The target is the phosphocarrier protein HPr from Enterocloster: MLEERFVLKDSMGLHARPAAQLMMALKDIQSAVTISGNGEQVDGKDVIQILSLGCVQGDQITFTAEGPDEEKAMEAVRRVMKELDC

The starting nanobody, numbered sequentially along its chain: QVQLVESGGGLVQAGGSLRLSCAASGFTLSDYITAWYRQAPGKEREWVAAIDGPGDIIRYADSVKGRFTISRDNAKNTVYLQMNSLKPEDTAVYYCNVLIMLPGGRLDEYWGQGTQVTVSA

Folding the sequences together gives this model.
Amino acid sequence: MLEERFVLKDSMGLHARPAAQLMMALKDIQSAVTISGNGEQVDGKDVIQILSLGCVQGDQITFTAEGPDEEKAMEAVRRVMKELDC
Amino acid sequence: QVQLVESGGGLVQAGGSLRLSCAASGFTLSDYITAWYRQAPGKEREWVAAIDGPGDIIRYADSVKGRFTISRDNAKNTVYLQMNSLKPEDTAVYYCNVLIMLPGGRLDEYWGQGTQVTVSA
């Protein structure tokens, strides 16, 4: 199990575009990926669940990856999160 | 070109109902995610509800569960937000947000201009 925390830098928070980027990066990952924020915990492979977190700029969110390819999963998460300020 | 047009806002008394519409032109809503957001004066924009392309997955913010219903009519290329039992705290500009997921991993995101909803005591 891998766990990593991020601070949202996007001025619109975790809206539809970043949510879809996460889902696309994770859709072929076998490991379970969970996103925690605002006291909620959601499936990182489901765009609508990601949106429902309601996270905004400056919020801390935590990714948890557990499974056979959990390192590949977290690597994908890091790539997407690095790109969110574009 | 691509356009989103929100409509259905207005002034209503507490306990009343309104139905908001988000009509798309220049693309088809059936293959993408539509969400409603709202922004009250002096507050940050808040997610309200979302529906996926097929209409199978629907989520609501806790503040609106049981009162609001999101739906879609693919023949009219329109997503609706039915708002019942309206409260003064529902007063806001409501925005439609659409994400289009295209082949090859391309993502296009659109926002409408907003429609004002005012709920009086």
């Amino acid at each position: 199990m891998l766990e990593e925390r991020f601070v949202l830098k996007d001025s619109m928070g975790l809206h539809a575009r970043p949510a879809a980027q996460l889902m696309m990066a994770l859709k072929d990952i076998q490991s379970a990926v969970t996103i925690s924020g605002n006291g909620e915990q959601v499936d990182g492979k489901d765009v609508i669940q990601i949106l429902s977190l309601g996270c905004v700029q400056g919020d801390q969110i935590t990714f948890t990856a557990e499974g056979p390819d959990e390192e590949k999963a977290m690597e994908a998460v890091r790539r997407v999160m690095k790109e969110l300020d574009c | 070109q691509v356009q989103l047009v929100e409509s259905g806002g207005g002034l209503v008394q507490a306990g009343g109902s309104l139905r908001l519409s988000c009509a798309a032109s220049g693309f088809t809503l059936s293959d993408y995610i539509t969400a409603w957001y709202r922004q009250a004066p002096g507050k940050e924009r808040e997610w309200v509800a979302a529906i996926d392309g097929p209409g199978d997955i629907i989520r609501y913010a806790d503040s609106v569960k049981g009162r609001f219903t999101i739906s879609r009519d693919n023949a009219k290329n329109t997503v609706y937000l039915q708002m019942n039992s309206l409260k003064p705290e529902d007063t806001a500009v409501y925005y439609c947000n659409v994400l289009i997921m295209l082949p090859g991993g391309r993502l296009d995101e659109y926002w409408g201009q907003g429609t004002q909803v005012t709920v009086s005591a």

Every structure and outcome here is a computational prediction, and none comes from an assay.

## Design 1

With I57R and L107K, the binder is predicted to bind worse, and no reliable pose emerges. Its CDR2 Ile57 lay against the target's Ile48, and its CDR3 Leu107 against Ala20 and Gln21. Positive charges probably suit these largely nonpolar contacts poorly, so the starting design remains the incumbent.

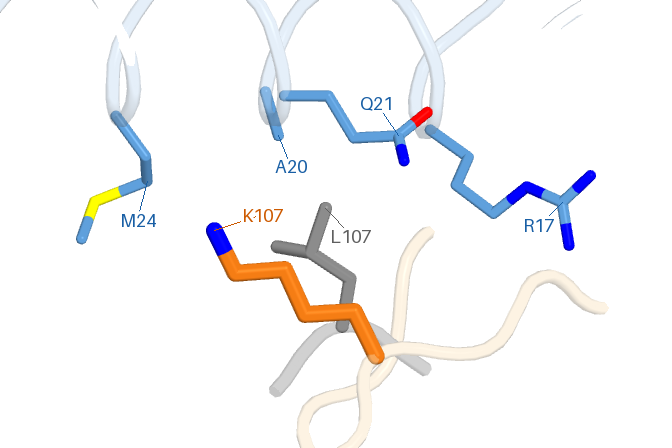
L107K beside target Arg17, Ala20, Gln21 and Met24, with the old side chain gray, the new one orange and target residues blue. These views use one predicted model apiece and draw its polar contacts as dashes; the text goes by what most predictions agree on, which may be fewer bonds.

## Design 2

D56T and I57S in CDR2 produce tighter predicted binding. The binder's Ser57 still meets the target's Ile48, so a large hydrophobe seems unnecessary there, while position 56 makes no lasting contact before or after. The contacts don't explain the gain, but both changes carry forward.

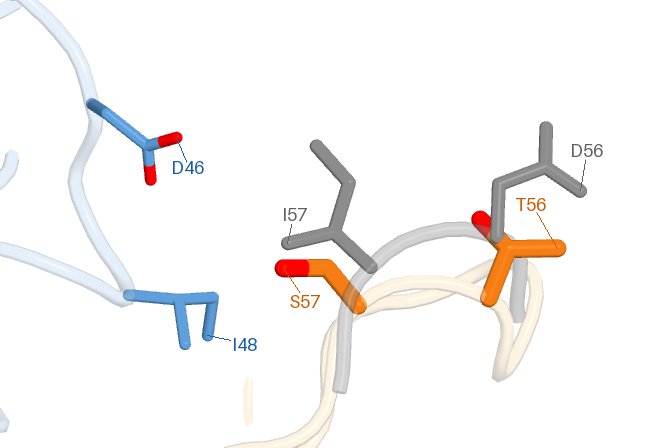
I57S and D56T near target Asp46 and Ile48.

## Design 3

With I51P, S57H, R59V and E109D, the binder likely ranks far below the incumbent, with no dependable pose. Its Arg59 hydrogen-bonded to the target's Ser52, which a valine side chain cannot do. Its Glu109 bonded to the target's His15 and the backbone of Ala16 and Arg17, and aspartate may fall short. Proline could also distort CDR2.

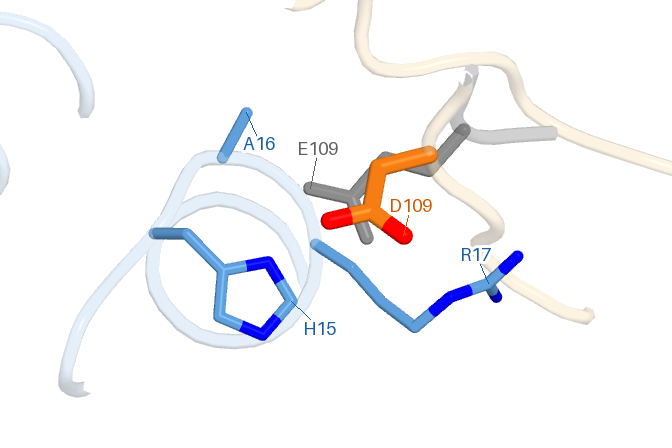
E109D, laid onto the earlier design's pose, with target His15, Ala16 and Arg17.

## Design 4

M101F and D108P in CDR3 enhance predicted binding, and both are kept. The binder's Met101 touched the target's Met23; Phe101 reaches Ala20 too, plausibly covering more of this nonpolar helix face. Pro108 gives up a marginal contact with the target's Arg17 but might stiffen the loop, so either change could contribute.

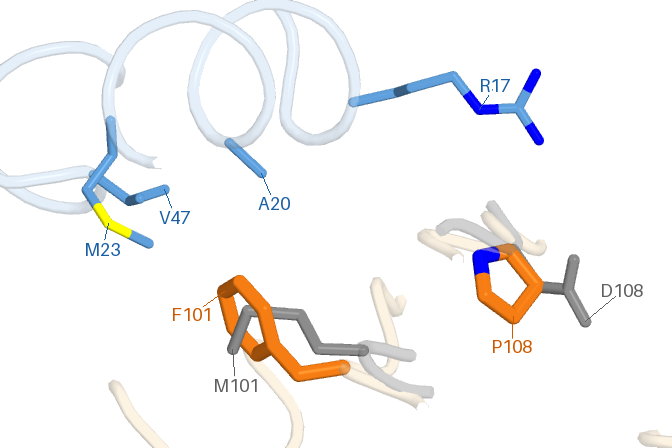
M101F and D108P with target Arg17, Ala20, Met23 and Val47.

## Design 5

With L99G and G105D in CDR3, predicted binding is much worse and the pose uncertain. The binder loses the leucine that rested against the target's Ala16, Arg17 and Ala20, and gains a charge where Gly105 grazed Met24. The contacts don't establish which matters, or whether the combination does.

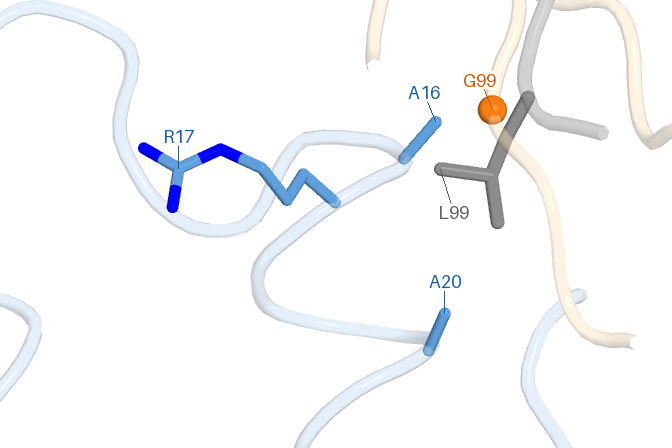
L99G with target Ala16, Arg17 and Ala20.

## Design 6

A35S, A50K, R59V and N97A produce far weaker predicted binding, without a credible pose. The binder's Ala50 sat against the target's Ile48, where lysine probably brings too much bulk and charge, and Arg59's hydrogen bond is again removed. Binder positions 35 and 97 had only glancing contacts.

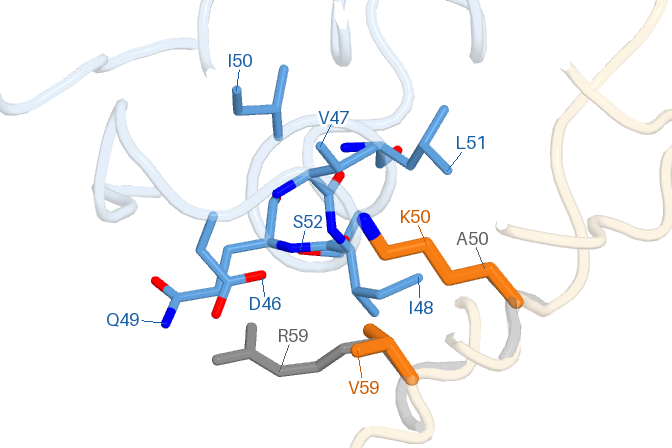
A50K and R59V, laid onto the earlier design's pose, with target residues Asp46 through Ser52.

## Design 7

With S57E, L99Y, G105W and L107E, the binder likely ranks far below the incumbent. Its Glu57 approaches the target's Asp46, a probable repulsion. Tyr99 retains only the target's Ala16, and Trp105 finds no steady partner. Glu107 merely brushes the target's Arg17, losing leucine's backbone hydrogen bond there and its contacts with Ala20, Gln21 and Met24.

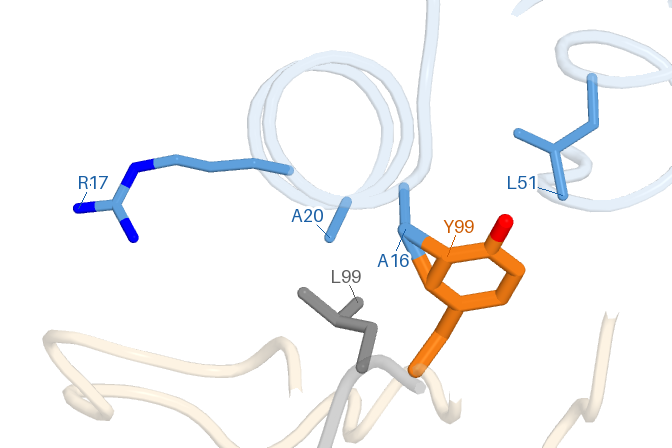
L99Y with target Ala16, Arg17, Ala20 and Leu51.

## Design 8

R59N, L99I, G105P and L107T sharply diminish predicted binding, leaving no settled pose. In the binder, Asn59 is probably too short to reach the target's Ser52, and Thr107 offers less nonpolar surface to Ala20 and Met24. Ile99 and Pro105 may also reshape CDR3.

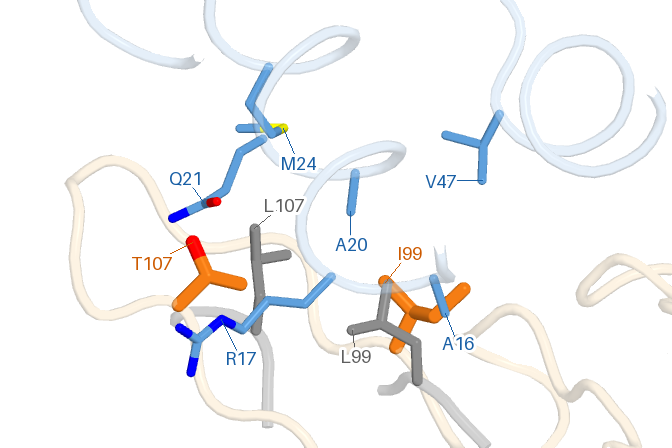
L99I and L107T with target Ala16, Arg17, Ala20, Gln21, Met24 and Val47.

## Design 9

With D52N, L99F, G105E and E109Q, the binder is predicted to bind much worse and cannot be placed reliably. Its Glu109 accepted hydrogen bonds at the start of the target's Ala16 helix, where exposed backbone amides favor a negative charge. Neutral glutamine may serve less well, and the binder's Phe99 could crowd the same region.

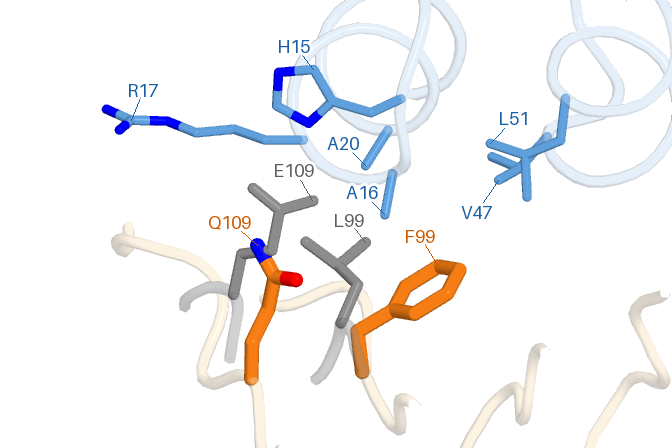
L99F and E109Q with target His15, Ala16, Arg17, Ala20, Val47 and Leu51.

## Design 10

I33V, A35G, F101N and L107V produce far weaker predicted binding and an unresolved pose. Every change removes nonpolar bulk from the binder: CDR1 Ile33 met the target's Val47 and Ile48, while Phe101 and Leu107 covered Ala20, Met23 and Met24 between them. The cumulative loss is a plausible cause.

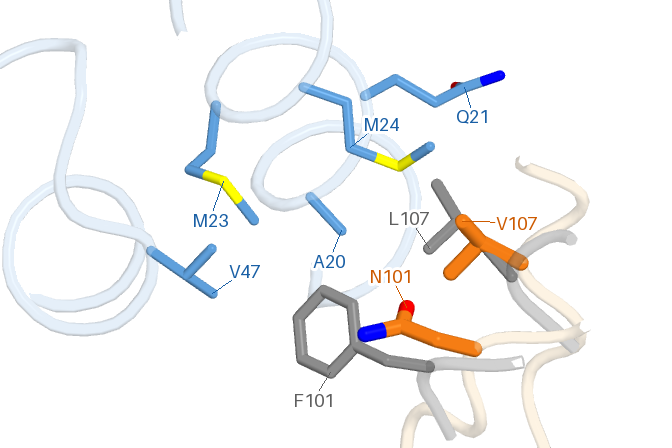
L107V and F101N with target Ala20, Gln21, Met23, Met24 and Val47.

## Design 11

With D52N, G53S, L99G and L107I, the binder likely ranks above the incumbent, which it replaces. Its Asn52 still meets the target's Ile48, and Ser53 makes no steady contact. Ile107 keeps the backbone bond to the target's Arg17 and lies along Arg17, Ala20 and Gln21.

The binder's Gly99 only skims the target's Ala16, but new contacts appear: binder Asn97 hydrogen-bonds to the Ala16 backbone, Ile33 reaches Ala16, and Ala50 reaches target Leu51. Removing the leucine may let the surfaces settle closer, although design 5 suggests that this depends on the accompanying changes.

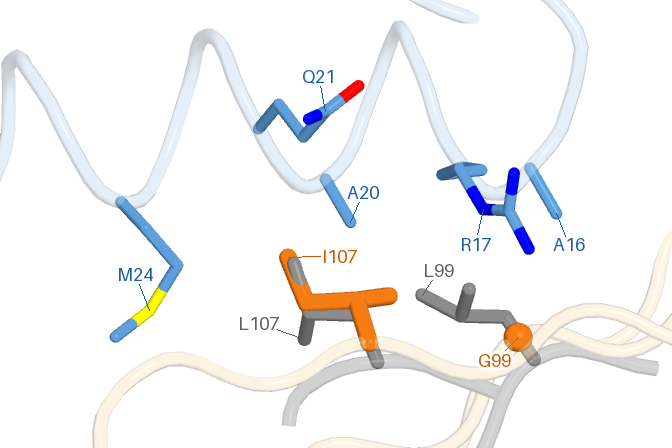
L107I and L99G with target Ala16, Arg17, Ala20, Gln21 and Met24.

## Design 12

R59Y, G99D, F101L and E109I greatly diminish predicted binding, and no trustworthy pose remains. The binder's Ile109 cannot reproduce glutamate's side-chain hydrogen bonds, Tyr59 replaces the partner of the target's Ser52, and Leu101 offers less surface to Met23 and Met24. Binder Asp99 also puts a charge near the target's Ala16.

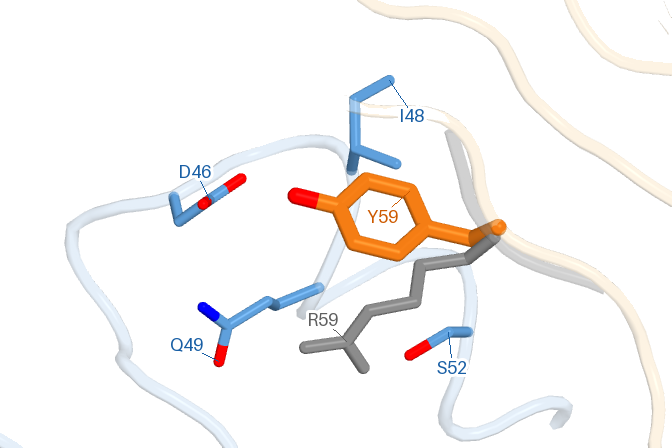
R59Y, laid onto the earlier design's pose, with target Asp46, Ile48, Gln49 and Ser52.

## Design 13

With N97L and F101W, predicted binding is much worse and the pose indeterminate. The binder's Leu97 cannot make asparagine's hydrogen bond to the target's Ala16 backbone. Tryptophan may also be too large for the spot that binder Phe101 filled against the target's Ala20, Met23 and Met24.

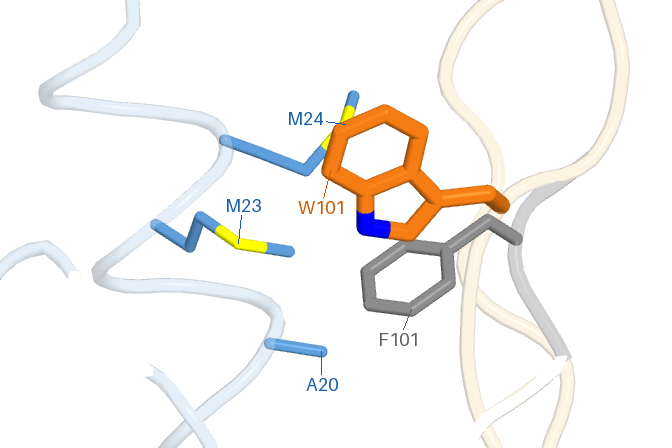
F101W with target Ala20, Met23 and Met24.

## Design 14

F101S and E109S produce far weaker predicted binding, with no convincing pose. The binder loses both its ring against the target's methionines and its carboxylate at His15, Ala16 and Arg17. Serine is probably too small for either job.

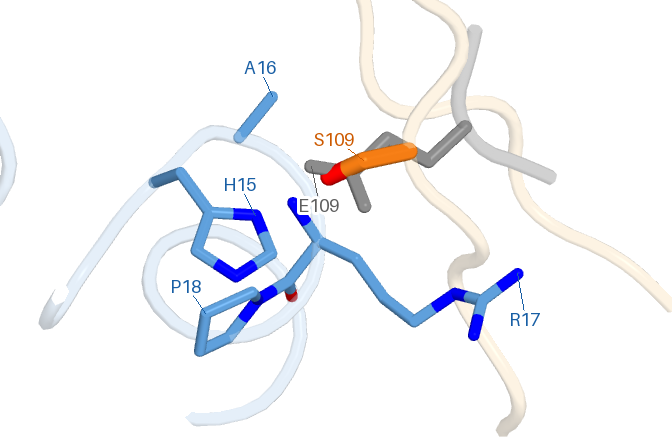
E109S, laid onto the earlier design's pose, with target His15, Ala16, Arg17 and Pro18.

## Design 15

With L29S, S30D, G105D and P108A, the binder likely ranks alongside the incumbent, which stays. Binder positions 29 and 30 in CDR1, and 108 in CDR3, make no lasting target contact either way. Asp105 newly touches the target's Met24, with no evident net benefit.

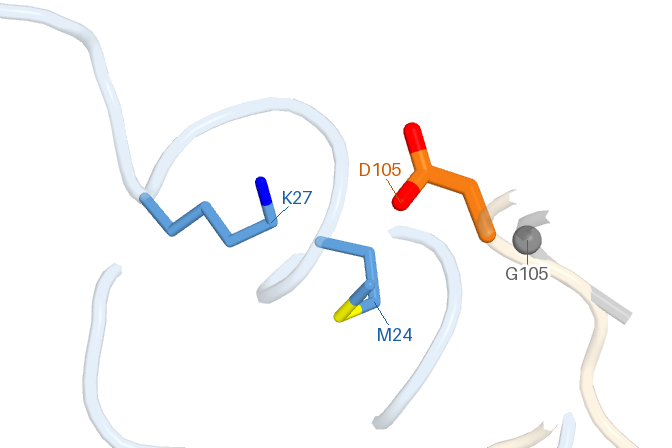
G105D with target Met24 and Lys27.

## Design 16

R59Q and G99I strongly diminish predicted binding. The binder's Gln59 still touches the target's Ile48 and Ser52, but loses Gln49 and the hydrogen bond to Ser52. Ile99 meets the target's Ala16 and Arg17, and binder Tyr37 gains contacts with Met12 and the Ala16 backbone. However, binder Ile33 and Ala50 lose target Ala16 and Leu51, respectively, suggesting a shifted, poorer fit.

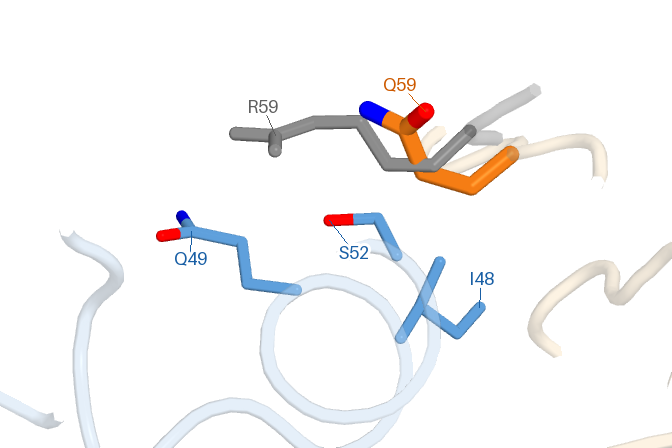
R59Q with target Ile48, Gln49 and Ser52.

## Design 17

With I33A and E109I, the binder is predicted to bind much worse and has no reliable pose. Its Ile33 bridged the target's Ala16, Val47 and Ile48, a span alanine is unlikely to cover. Binder Ile109 again removes the carboxylate from the target's His15 and neighboring backbone.

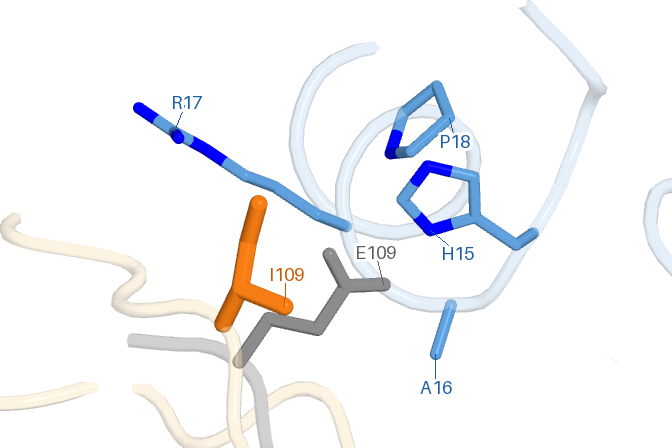
E109I with target His15, Ala16, Arg17 and Pro18.

## Design 18

A50D and R59K produce far weaker predicted binding and an uncertain pose. The binder's Ala50 nestled against the target's Ile48 and Leu51, where burying a carboxylate should be costly. Lys59 preserves the charge but may not reproduce arginine's bond to the target's Ser52.

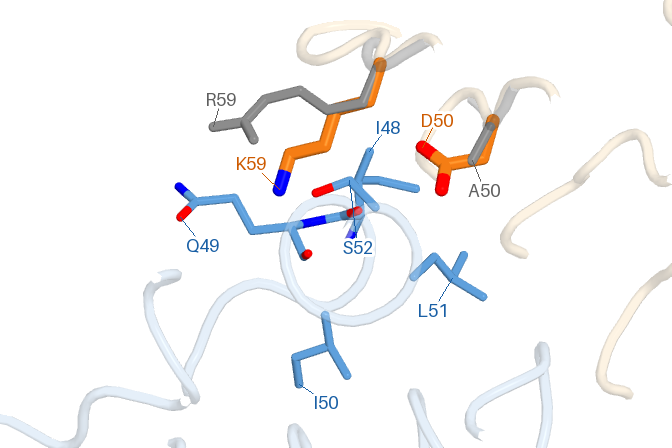
R59K and A50D, laid onto the earlier design's pose, with target residues Ile48 through Ser52.

## Design 19

With L29S, N52D, P54S and G105D, the binder likely ranks above the incumbent, and all four changes are kept. Its restored Asp52 meets the target's Ile48 as asparagine did, Asp105 grazes Met24, and Ser29 and Ser54 make no steady contact. Binder Glu109 loses some contact with the target's Ala16. The contacts don't explain the gain; L29S and G105D also appeared in design 15, which hints at the CDR2 changes without isolating them.

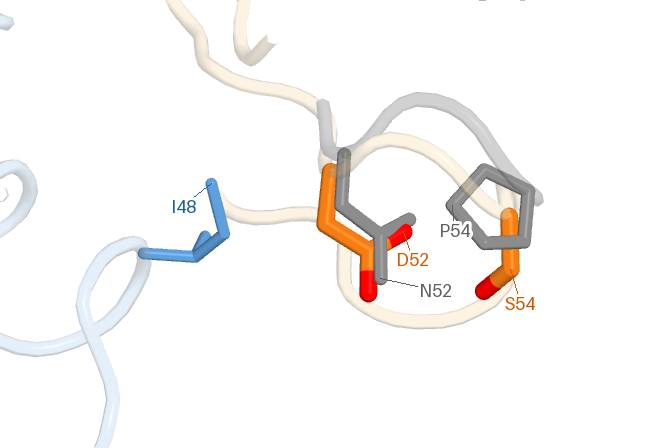
N52D and P54S with target Ile48.

## What the target wants

Design 19 is the best overall, with a confidently modelled interface and far better predicted binding than the start: QVQLVESGGGLVQAGGSLRLSCAASGFTSSDYITAWYRQAPGKEREWVAAIDSSGTSIRYADSVKGRFTISRDNAKNTVYLQMNSLKPEDTAVYYCNVGIFLPGDRIPEYWGQGTQVTVSA

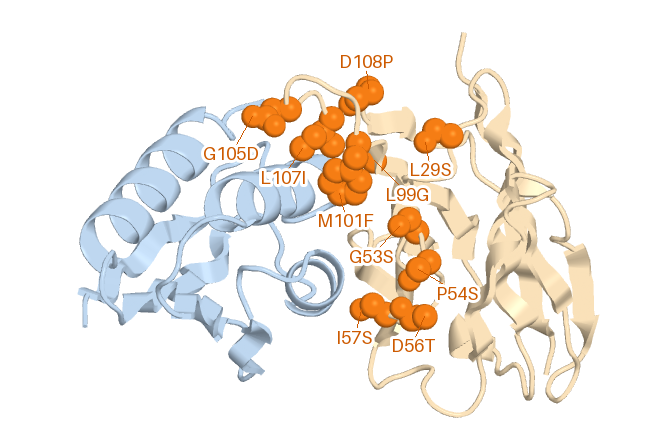
The final complex, target pale blue and binder pale orange, with side chains that differ from the start as orange spheres.

The predictions favor nonpolar cover over two target patches. Around Ala20, Met23 and Met24, that means the binder's Phe101, with isoleucine or leucine at 107. Around Val47, Ile48, Leu51 and Ser52, it means the binder's Ile33, framework Trp47 and a small Ala50, with serine sufficient at 57.

They also favor specific polar partners: binder Glu109 for the target's His15 and the Ala16 and Arg17 backbone, Arg59 for Ser52, and Asn97 for the Ala16 backbone. Every design replacing Glu109 or Arg59 fares much worse, though always with other changes present. Glycine at binder position 99 suits the final context, while 29, 30, 105 and 108 appear more tolerant.

The predictions argue against charges at binder positions 50, 57 and 107, against shrinking Ile33, and against exchanging Phe101 for a polar residue or a bulkier ring. Since changes always come in groups, these remain inferences about individual positions.